# Mutating a nanobody against the small subunit of nitrite reductase

The surface this nanobody covers is made of a strand near the target's N-terminus and a neighbouring strand and loop, with hydrophobic and charged side chains close together. The target is the small subunit of nitrite reductase (NADH) from Bacillales. All structures and binding effects here are model predictions, not experimental findings.

Target sequence: MSVTREMVKVMRLEELKPQIGKEVRVGDESVALFRLSNGEVRAVSNRCPHKNGPLAEGIVSGEFVFCPLHDWKISLTTGEVQKPDDGCIQTYETAVIDGYVYIGGLKEHEKHHPDR

Starting nanobody: QLQLVESGGGLVQPGGSLRLSCAASGFSVTDDDMAWVRQPHGKGLEYIATINAGDGSTWYSDSVKGRFTISRDNAKNTLYLQMNSLKPEDTAMYYCARLEKDSPDLFRIYKGQGTQVTVSS

Predicted structure:
Amino acid sequence: MSVTREMVKVMRLEELKPQIGKEVRVGDESVALFRLSNGEVRAVSNRCPHKNGPLAEGIVSGEFVFCPLHDWKISLTTGEVQKPDDGCIQTYETAVIDGYVYIGGLKEHEKHHPDR
Amino acid sequence: QLQLVESGGGLVQPGGSLRLSCAASGFSVTDDDMAWVRQPHGKGLEYIATINAGDGSTWYSDSVKGRFTISRDNAKNTLYLQMNSLKPEDTAMYYCARLEKDSPDLFRIYKGQGTQVTVSS
């Protein structure tokens, strides 16, 4: 079964330095892009669940980003906020093809926030 | 209508080789760029090889460059991936994909159901 998905070119991979996030806009969404130390690219909502801290400005360690406002630790793979905090953020599919980074549709993840 | 069917996966020892096939129907493998994409269990998709619709030029990710070869047989409407010098980190579900361009900055991806490759002693 084939699945149709739109992928949007956003930048050259060279512009995405390891462990330094970049904000891009995809439609009306502010997206934070990261290149992990293993070379993999991650894309998540740029809005931390706590007071909308800009995640692209956060410190990256492993697969996690730490929100610059209150150091909430968030998985760049799943979008889940790590204990002791709570929450989740939207993740986006990524592709790296011929030196370009693309962003596409939403990754599936569990809903964690009944109260927002 | 459009279908992509992958085959040729399996269990292989490190250092071994496999050849994956992708039978396309409903379109020609020369209509659009074609790709192989893999997904290790619990991880995201990695685009590892592409072949240009027009001139047949290829691109490979650094993770597979020099070990894997994408090719196509236009008469059989089939895409191939020759995988040599396999490593445990190559273990993944492998998908054949069609990359239909809408504009210079946008493409639609169509992928099949995948074939599992497991590299283990």
């Amino acid at each position: 079964m084939s699945v149709t998905r739109e992928m949007v070119k956003v930048m050259r991979l060279e512009e995405l330095k390891p462990q330094i996030g970049k904000e891009v806009r995809v439609g009306d969404e502010s997206v934070a892009l990261f290149r992990l130390s293993n070379g993999e690219v991650r894309a998540v909502s740029n809005r931390c669940p706590h007071k909308n801290g800009p995640l692209a400005e956060g410190i990256v360690s492993g697969e996690f980003v730490f929100c610059p406002l209150h150091d909430w630790k968030i998985s760049l793979t799943t979008g889940e906020v790590q204990k002791p905090d709570d929450g989740c953020i939207q993740t986006y599919e990524t592709a790296v093809i011929d030196g370009y980074v693309y962003i596409g549709g939403l990754k599936e993840h569990e809903k964690h926030h009944p109260d927002r | 209508q459009l279908q992509l069917v992958e085959s040729g996966g399996g269990l292989v020892q490190p250092g071994g080789s496999l050849r994956l096939s992708c039978a396309a129907s409903g379109f020609s493998v020369t209509d659009d760029d074609m790709a192989w994409v893999r997904q290790p269990h619990g991880k995201g998709l990695e685009y590892i090889a592409t072949i240009n619709a027009g001139d047949g030029s290829t691109w490979y990710s650094d993770s597979v460059k020099g070990r894997f070869t994408i090719s196509r047989d236009n008469a059989k409407n089939t895409l191939y991936l020759q995988m040599n010098s396999l490593k445990p980190e190559d273990t993944a579900m492998y998908y054949c994909a069609r990359l239909e361009k809408d504009s210079p900055d946008l493409f639609r991806i169509y992928k099949g159901q995948g074939t599992q490759v497991t590299v283990s002693s």

In the starting complex, binder residues Asp105, Phe107 and Ile109 form backbone hydrogen bonds with the target's Lys9, Met7 and Arg5, much like adjacent strands in a sheet. Nearby, the binder's Tyr47 and Trp59 cover the target from Ala95 to Asp98. Each candidate mutates the working design, meaning the best nanobody so far, and is compared with it.

## Trp59Arg

With Trp59Arg, predicted affinity is much lower. The tryptophan lies against the target's Val96, Ile97 and Asp98, whereas the arginine variant cannot be placed reliably. A flexible, charged chain is probably a poor substitute for the broad ring, even with an aspartate nearby.

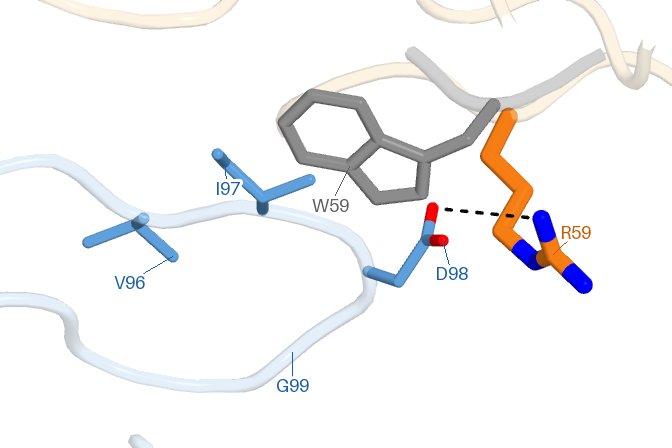
Trp59Arg, with the old side chain in gray, the new one in orange and target residues Val96 to Gly99 in blue. These views use one predicted model apiece and draw its polar contacts as dashes; the text goes by what most predictions agree on, which may be fewer bonds.

## Phe107Lys

Phe107Lys makes the modelled interaction much weaker. Phenylalanine nestles among the target's Met7, Ile97 and Tyr102, and with lysine no dependable binding geometry emerges. The likely cost is putting a charge into a hydrophobic patch.

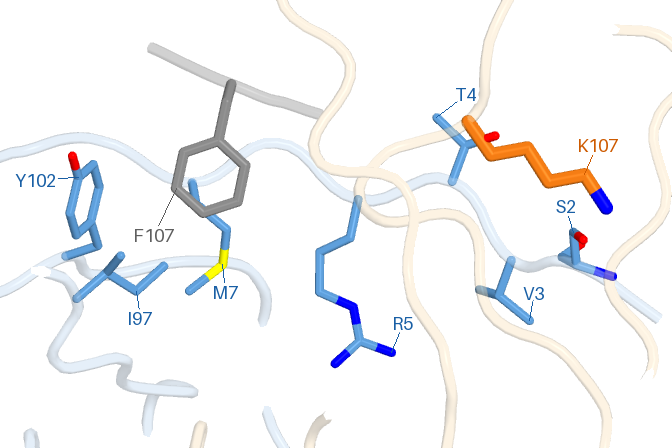
Phe107Lys overlaid on the earlier pose, near target Met7, Ile97 and Tyr102.

## Asp105Glu and Ile109Ser

Together, Asp105Glu and Ile109Ser lower predicted affinity sharply. Both original residues bond to the target's backbone, and the isoleucine also rests against its Arg5. The new arrangement is uncertain. Losing the isoleucine's bulk may loosen the strand pairing, but this candidate cannot separate the mutations.

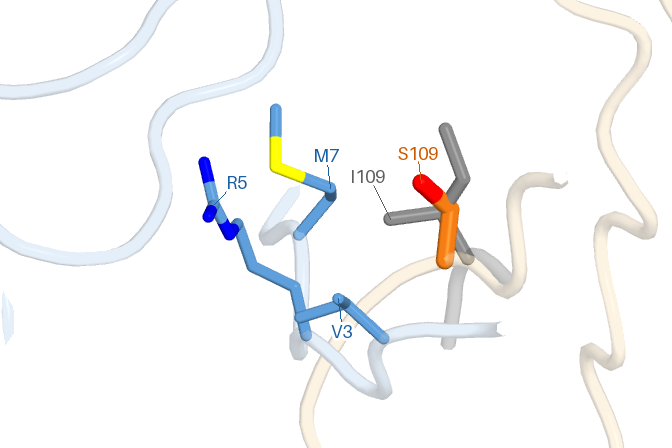
Ile109Ser overlaid on the earlier pose, near target Val3, Arg5 and Met7.

## Leu106Phe and Arg108Tyr

The modelled interaction gets far weaker with Leu106Phe and Arg108Tyr. Beforehand, the leucine touches the target's Glu6 and Val8, and the arginine its Thr4 and Glu6. Afterwards, the contacts are unresolved. Aromatic rings may fit poorly here, or the positive charge near Glu6 may be missed.

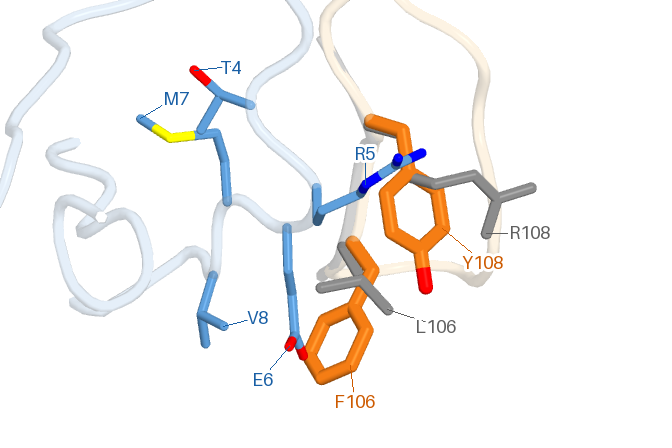
Leu106Phe and Arg108Tyr beside target residues Thr4 to Val8.

## Trp59Tyr and Tyr110Ser

Predicted affinity is lower when Trp59Tyr is combined with Tyr110Ser. Both shrink a side chain that meets the target, the first around Ile97 and the second at Thr4. Reduced surface coverage is a plausible cause, though the new complex is too uncertain to confirm it.

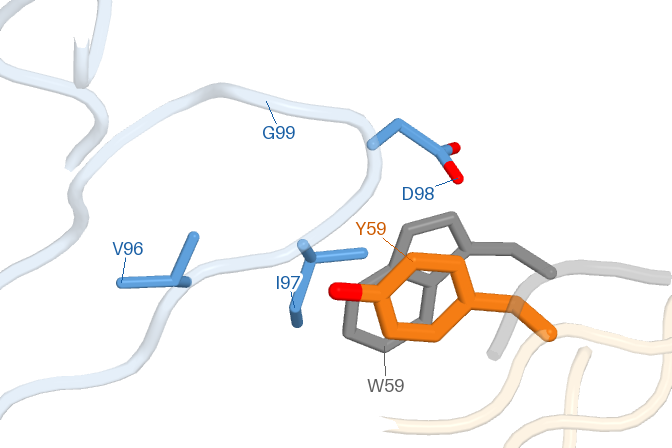
Trp59Tyr beside target residues Val96 to Gly99.

## Leu106Arg

With Leu106Arg, predicted affinity is higher. Arginine keeps the leucine's contacts with the target's Glu6 and Val8 and adds a salt bridge to Glu6. Its hydrocarbon stem apparently stands in for leucine while its tip pairs with the acid. The mutation joins the working design.

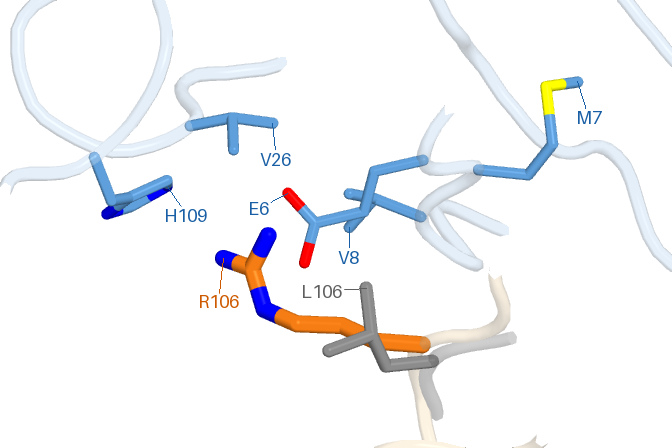
Leu106Arg near target Glu6, Met7 and Val8.

## Arg106Phe and Ile109His

Arg106Phe with Ile109His makes the modelled interaction much weaker. Phenylalanine cannot form the salt bridge to the target's Glu6, and histidine puts a polar ring where isoleucine meets its Arg5. Either could matter, and there is no trustworthy structure to consult.

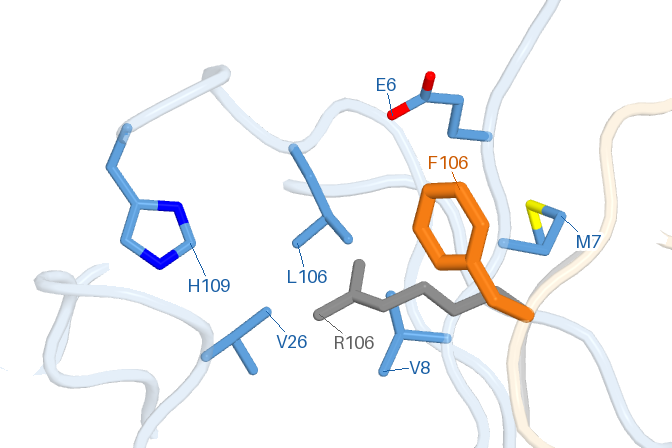
Arg106Phe near target Glu6, Val8 and Val26.

## Phe107Tyr and Tyr110Ser

Pairing Phe107Tyr with Tyr110Ser lowers predicted affinity. The new tyrosine keeps the backbone bond to the target's Met7 and still touches Ile97 and Tyr102, but its ring loses Met7. The serine hydrogen-bonds to target Thr4 instead of leaning on it, and binder Ile109 shifts its side-chain contact from Arg5 to Met7. The added hydroxyl at 107 may disturb the fit, although neither mutation is isolated.

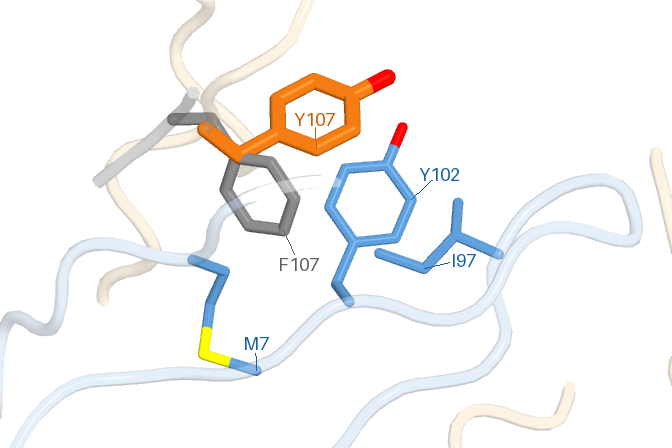
Phe107Tyr among target Met7, Ile97 and Tyr102.

## Tyr110Asn

Tyr110Asn leaves predicted affinity about the same. A ring resting on the target's Thr4 gives way to a hydrogen bond with that residue. Threonine offers both a methyl and a hydroxyl, which may make this an even trade. The working design keeps Tyr110.

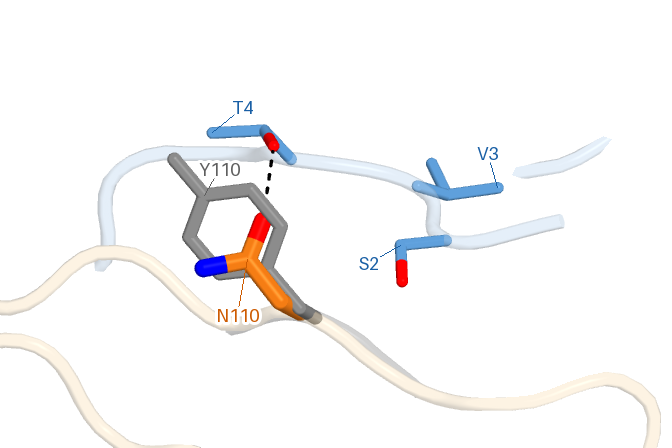
Tyr110Asn beside target Ser2, Val3 and Thr4.

## Thr50Phe and Pro104Glu

Predicted affinity falls steeply with Thr50Phe and Pro104Glu. Phenylalanine presses against the target's Ile97, which threonine only grazes, while binder position 104 stays at the fringe of target Lys9. These contacts do not explain the loss. Crowding at 50 and the removal of proline's loop constraint are both possibilities.

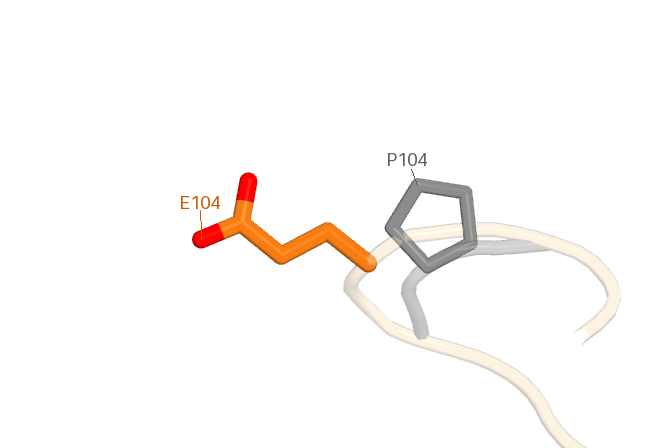
Pro104Glu, with no target residue close enough to be drawn.

## Trp59Arg and Arg106Met

Trp59Arg plus Arg106Met gives a much weaker modelled interaction. The binder gives up both the ring over the target's Ile97 and the charge that pairs with its Glu6, and its placement becomes unclear. Trp59Arg is damaging by itself, so methionine's share is unknown.

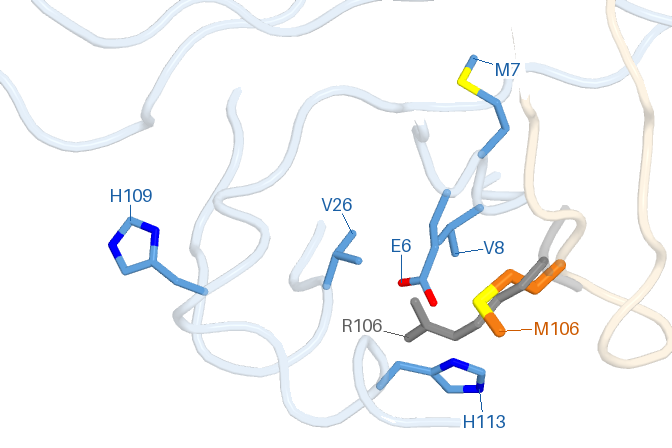
Arg106Met near target Glu6, Met7 and Val8.

## Phe107Met and Tyr110Phe

The modelled interaction gets weaker with Phe107Met and Tyr110Phe. Methionine preserves the backbone bond to the target's Met7, but its side chain settles only against Tyr102. Binder Phe110 still meets target Thr4, Ile109 gains contact with Met7, and Asp102 is no longer close to Glu6. A looser fit at 107 may outweigh those gains, though the mutation at 110 could also contribute.

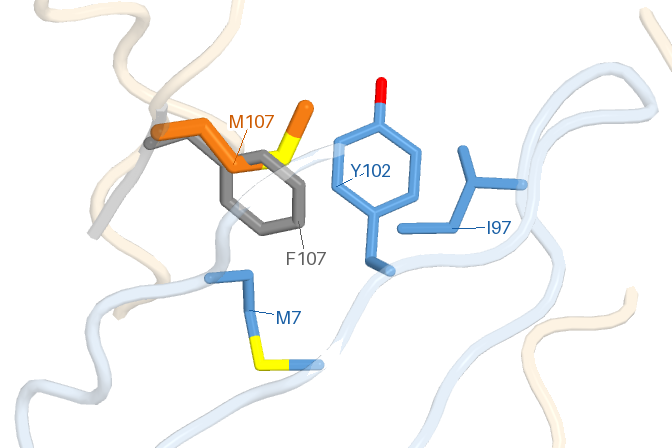
Phe107Met among target Met7, Ile97 and Tyr102.

## Phe107Asn

With Phe107Asn, predicted affinity is far lower. No clear bound arrangement remains once a small amide replaces the ring among the target's Met7, Ile97 and Tyr102. Alongside the lysine result, this suggests that the patch disfavors polar side chains, charged or not.

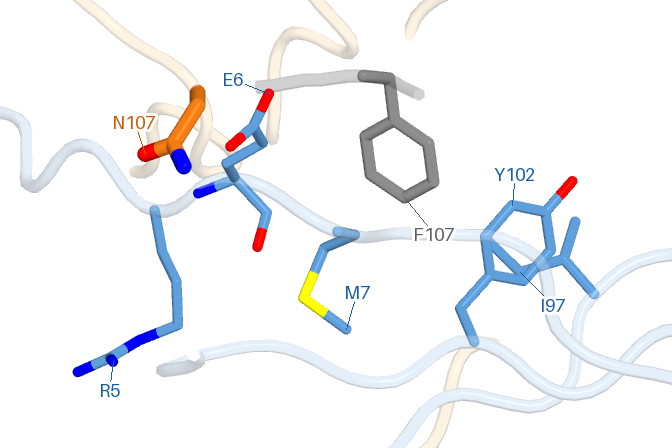
Phe107Asn overlaid on the earlier pose, near target Met7, Ile97 and Tyr102.

## Trp59Tyr

On its own, Trp59Tyr makes the modelled interaction much weaker. Tyrosine retains contact with the target's Asp98 but loses Val96 and Ile97. Being aromatic seems insufficient here, as reaching those residues probably takes tryptophan's larger ring system.

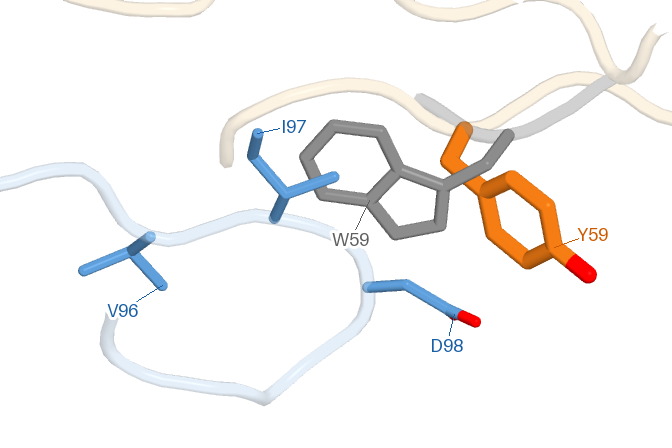
Trp59Tyr beside target Val96, Ile97 and Asp98.

## Asp105Val and Phe107Ile

Together, Asp105Val and Phe107Ile make the modelled interaction stronger. Both positions keep their backbone bonds. Valine adds a hydrophobic contact with the target's Val8, while isoleucine holds Met7 and Tyr102 but lets go of Ile97. Elsewhere in the binder, Arg108 gains a salt bridge to target Glu6, Ile109 reaches Met7, and Arg106 loses Val8.

Both new residues are beta-branched, a shape that favors extended strands and may suit this pairing. Neither can be credited alone, and both are carried forward.

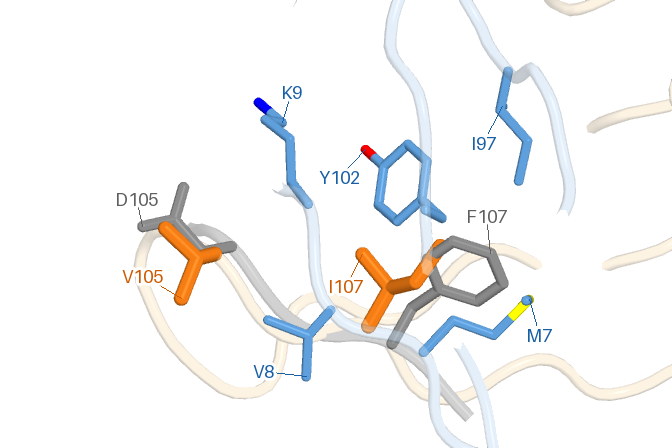
Asp105Val and Phe107Ile near target Met7, Val8, Lys9, Ile97 and Tyr102.

## Thr50Trp

Thr50Trp lowers predicted affinity greatly. Threonine only brushes the target's Ile97 and Asp98, and the tryptophan variant has no well-defined position on the target. As with the earlier phenylalanine, there may be too little room for a large ring.

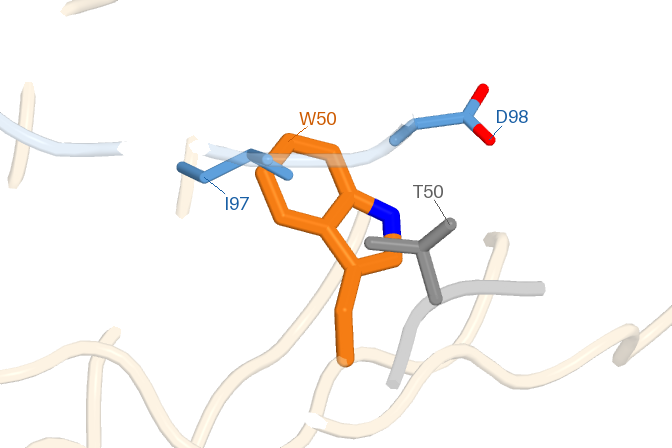
Thr50Trp beside target Ile97 and Asp98.

## Ile109Ser

The modelled interaction gets much weaker with Ile109Ser alone. Isoleucine bonds to the backbone of the target's Arg5 and lies against Arg5 and Met7, while the serine variant's contacts cannot be assigned. Serine has the same backbone groups, so the missing hydrophobic, strand-favoring side chain is the likely cause.

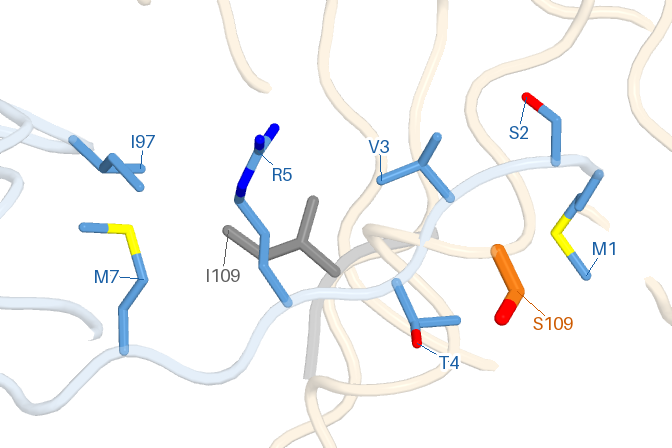
Ile109Ser overlaid on the earlier pose, near target Thr4, Arg5 and Met7.

## Asp102Leu

Asp102Leu raises predicted affinity. The binder's aspartate sits near the target's Glu6, which is also negative. Leucine removes that like-charge pairing and rests against Glu6 instead. Binder Arg108 also settles against Glu6, while Lys111 loses a backbone bond to target Val3. Relieved repulsion and closer packing probably outweigh that loss, and the mutation is kept.

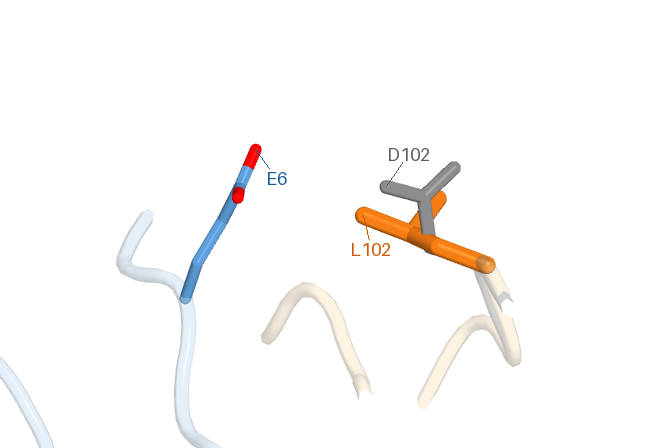
Asp102Leu beside target Glu6.

## Asp102Leu, Asp105Val, Leu106Arg and Phe107Ile combined

The best design carries these four mutations. Its predicted affinity is much higher than the starting nanobody's, and its interface is modelled with confidence.

Final nanobody: QLQLVESGGGLVQPGGSLRLSCAASGFSVTDDDMAWVRQPHGKGLEYIATINAGDGSTWYSDSVKGRFTISRDNAKNTLYLQMNSLKPEDTAMYYCARLEKLSPVRIRIYKGQGTQVTVSS

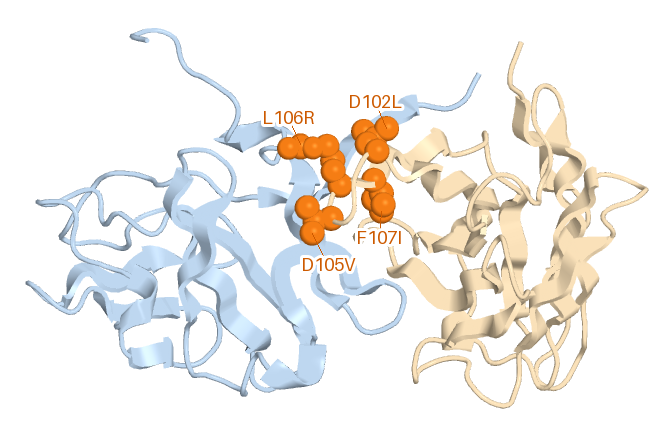
The final complex, with the target in pale blue, the binder in pale orange and side chains that differ from the start as orange spheres.

## What this target wants from a binder

The predictions favor a binder strand whose positions 105, 107 and 109 pair with the backbone of the target's Lys9, Met7 and Arg5. Hydrophobic side chains suit these positions, with valine, isoleucine and isoleucine the best combination tried. Beside that strand, binder Trp59 supplies a broad ring over target residues Val96 to Gly99, and Tyr47, never varied, covers Ala95 and Ile97.

Around the target's Glu6, the predictions favor positive or neutral partners: arginines at binder positions 106 and 108, and leucine in place of an acid at 102. Position 110 is more tolerant, accepting tyrosine or asparagine against target Thr4.

They argue against lysine or asparagine at binder position 107, serine at 109, and arginine or tyrosine at 59. Large rings at 50 are also disfavored, even in a candidate where the ring adds contact with the target.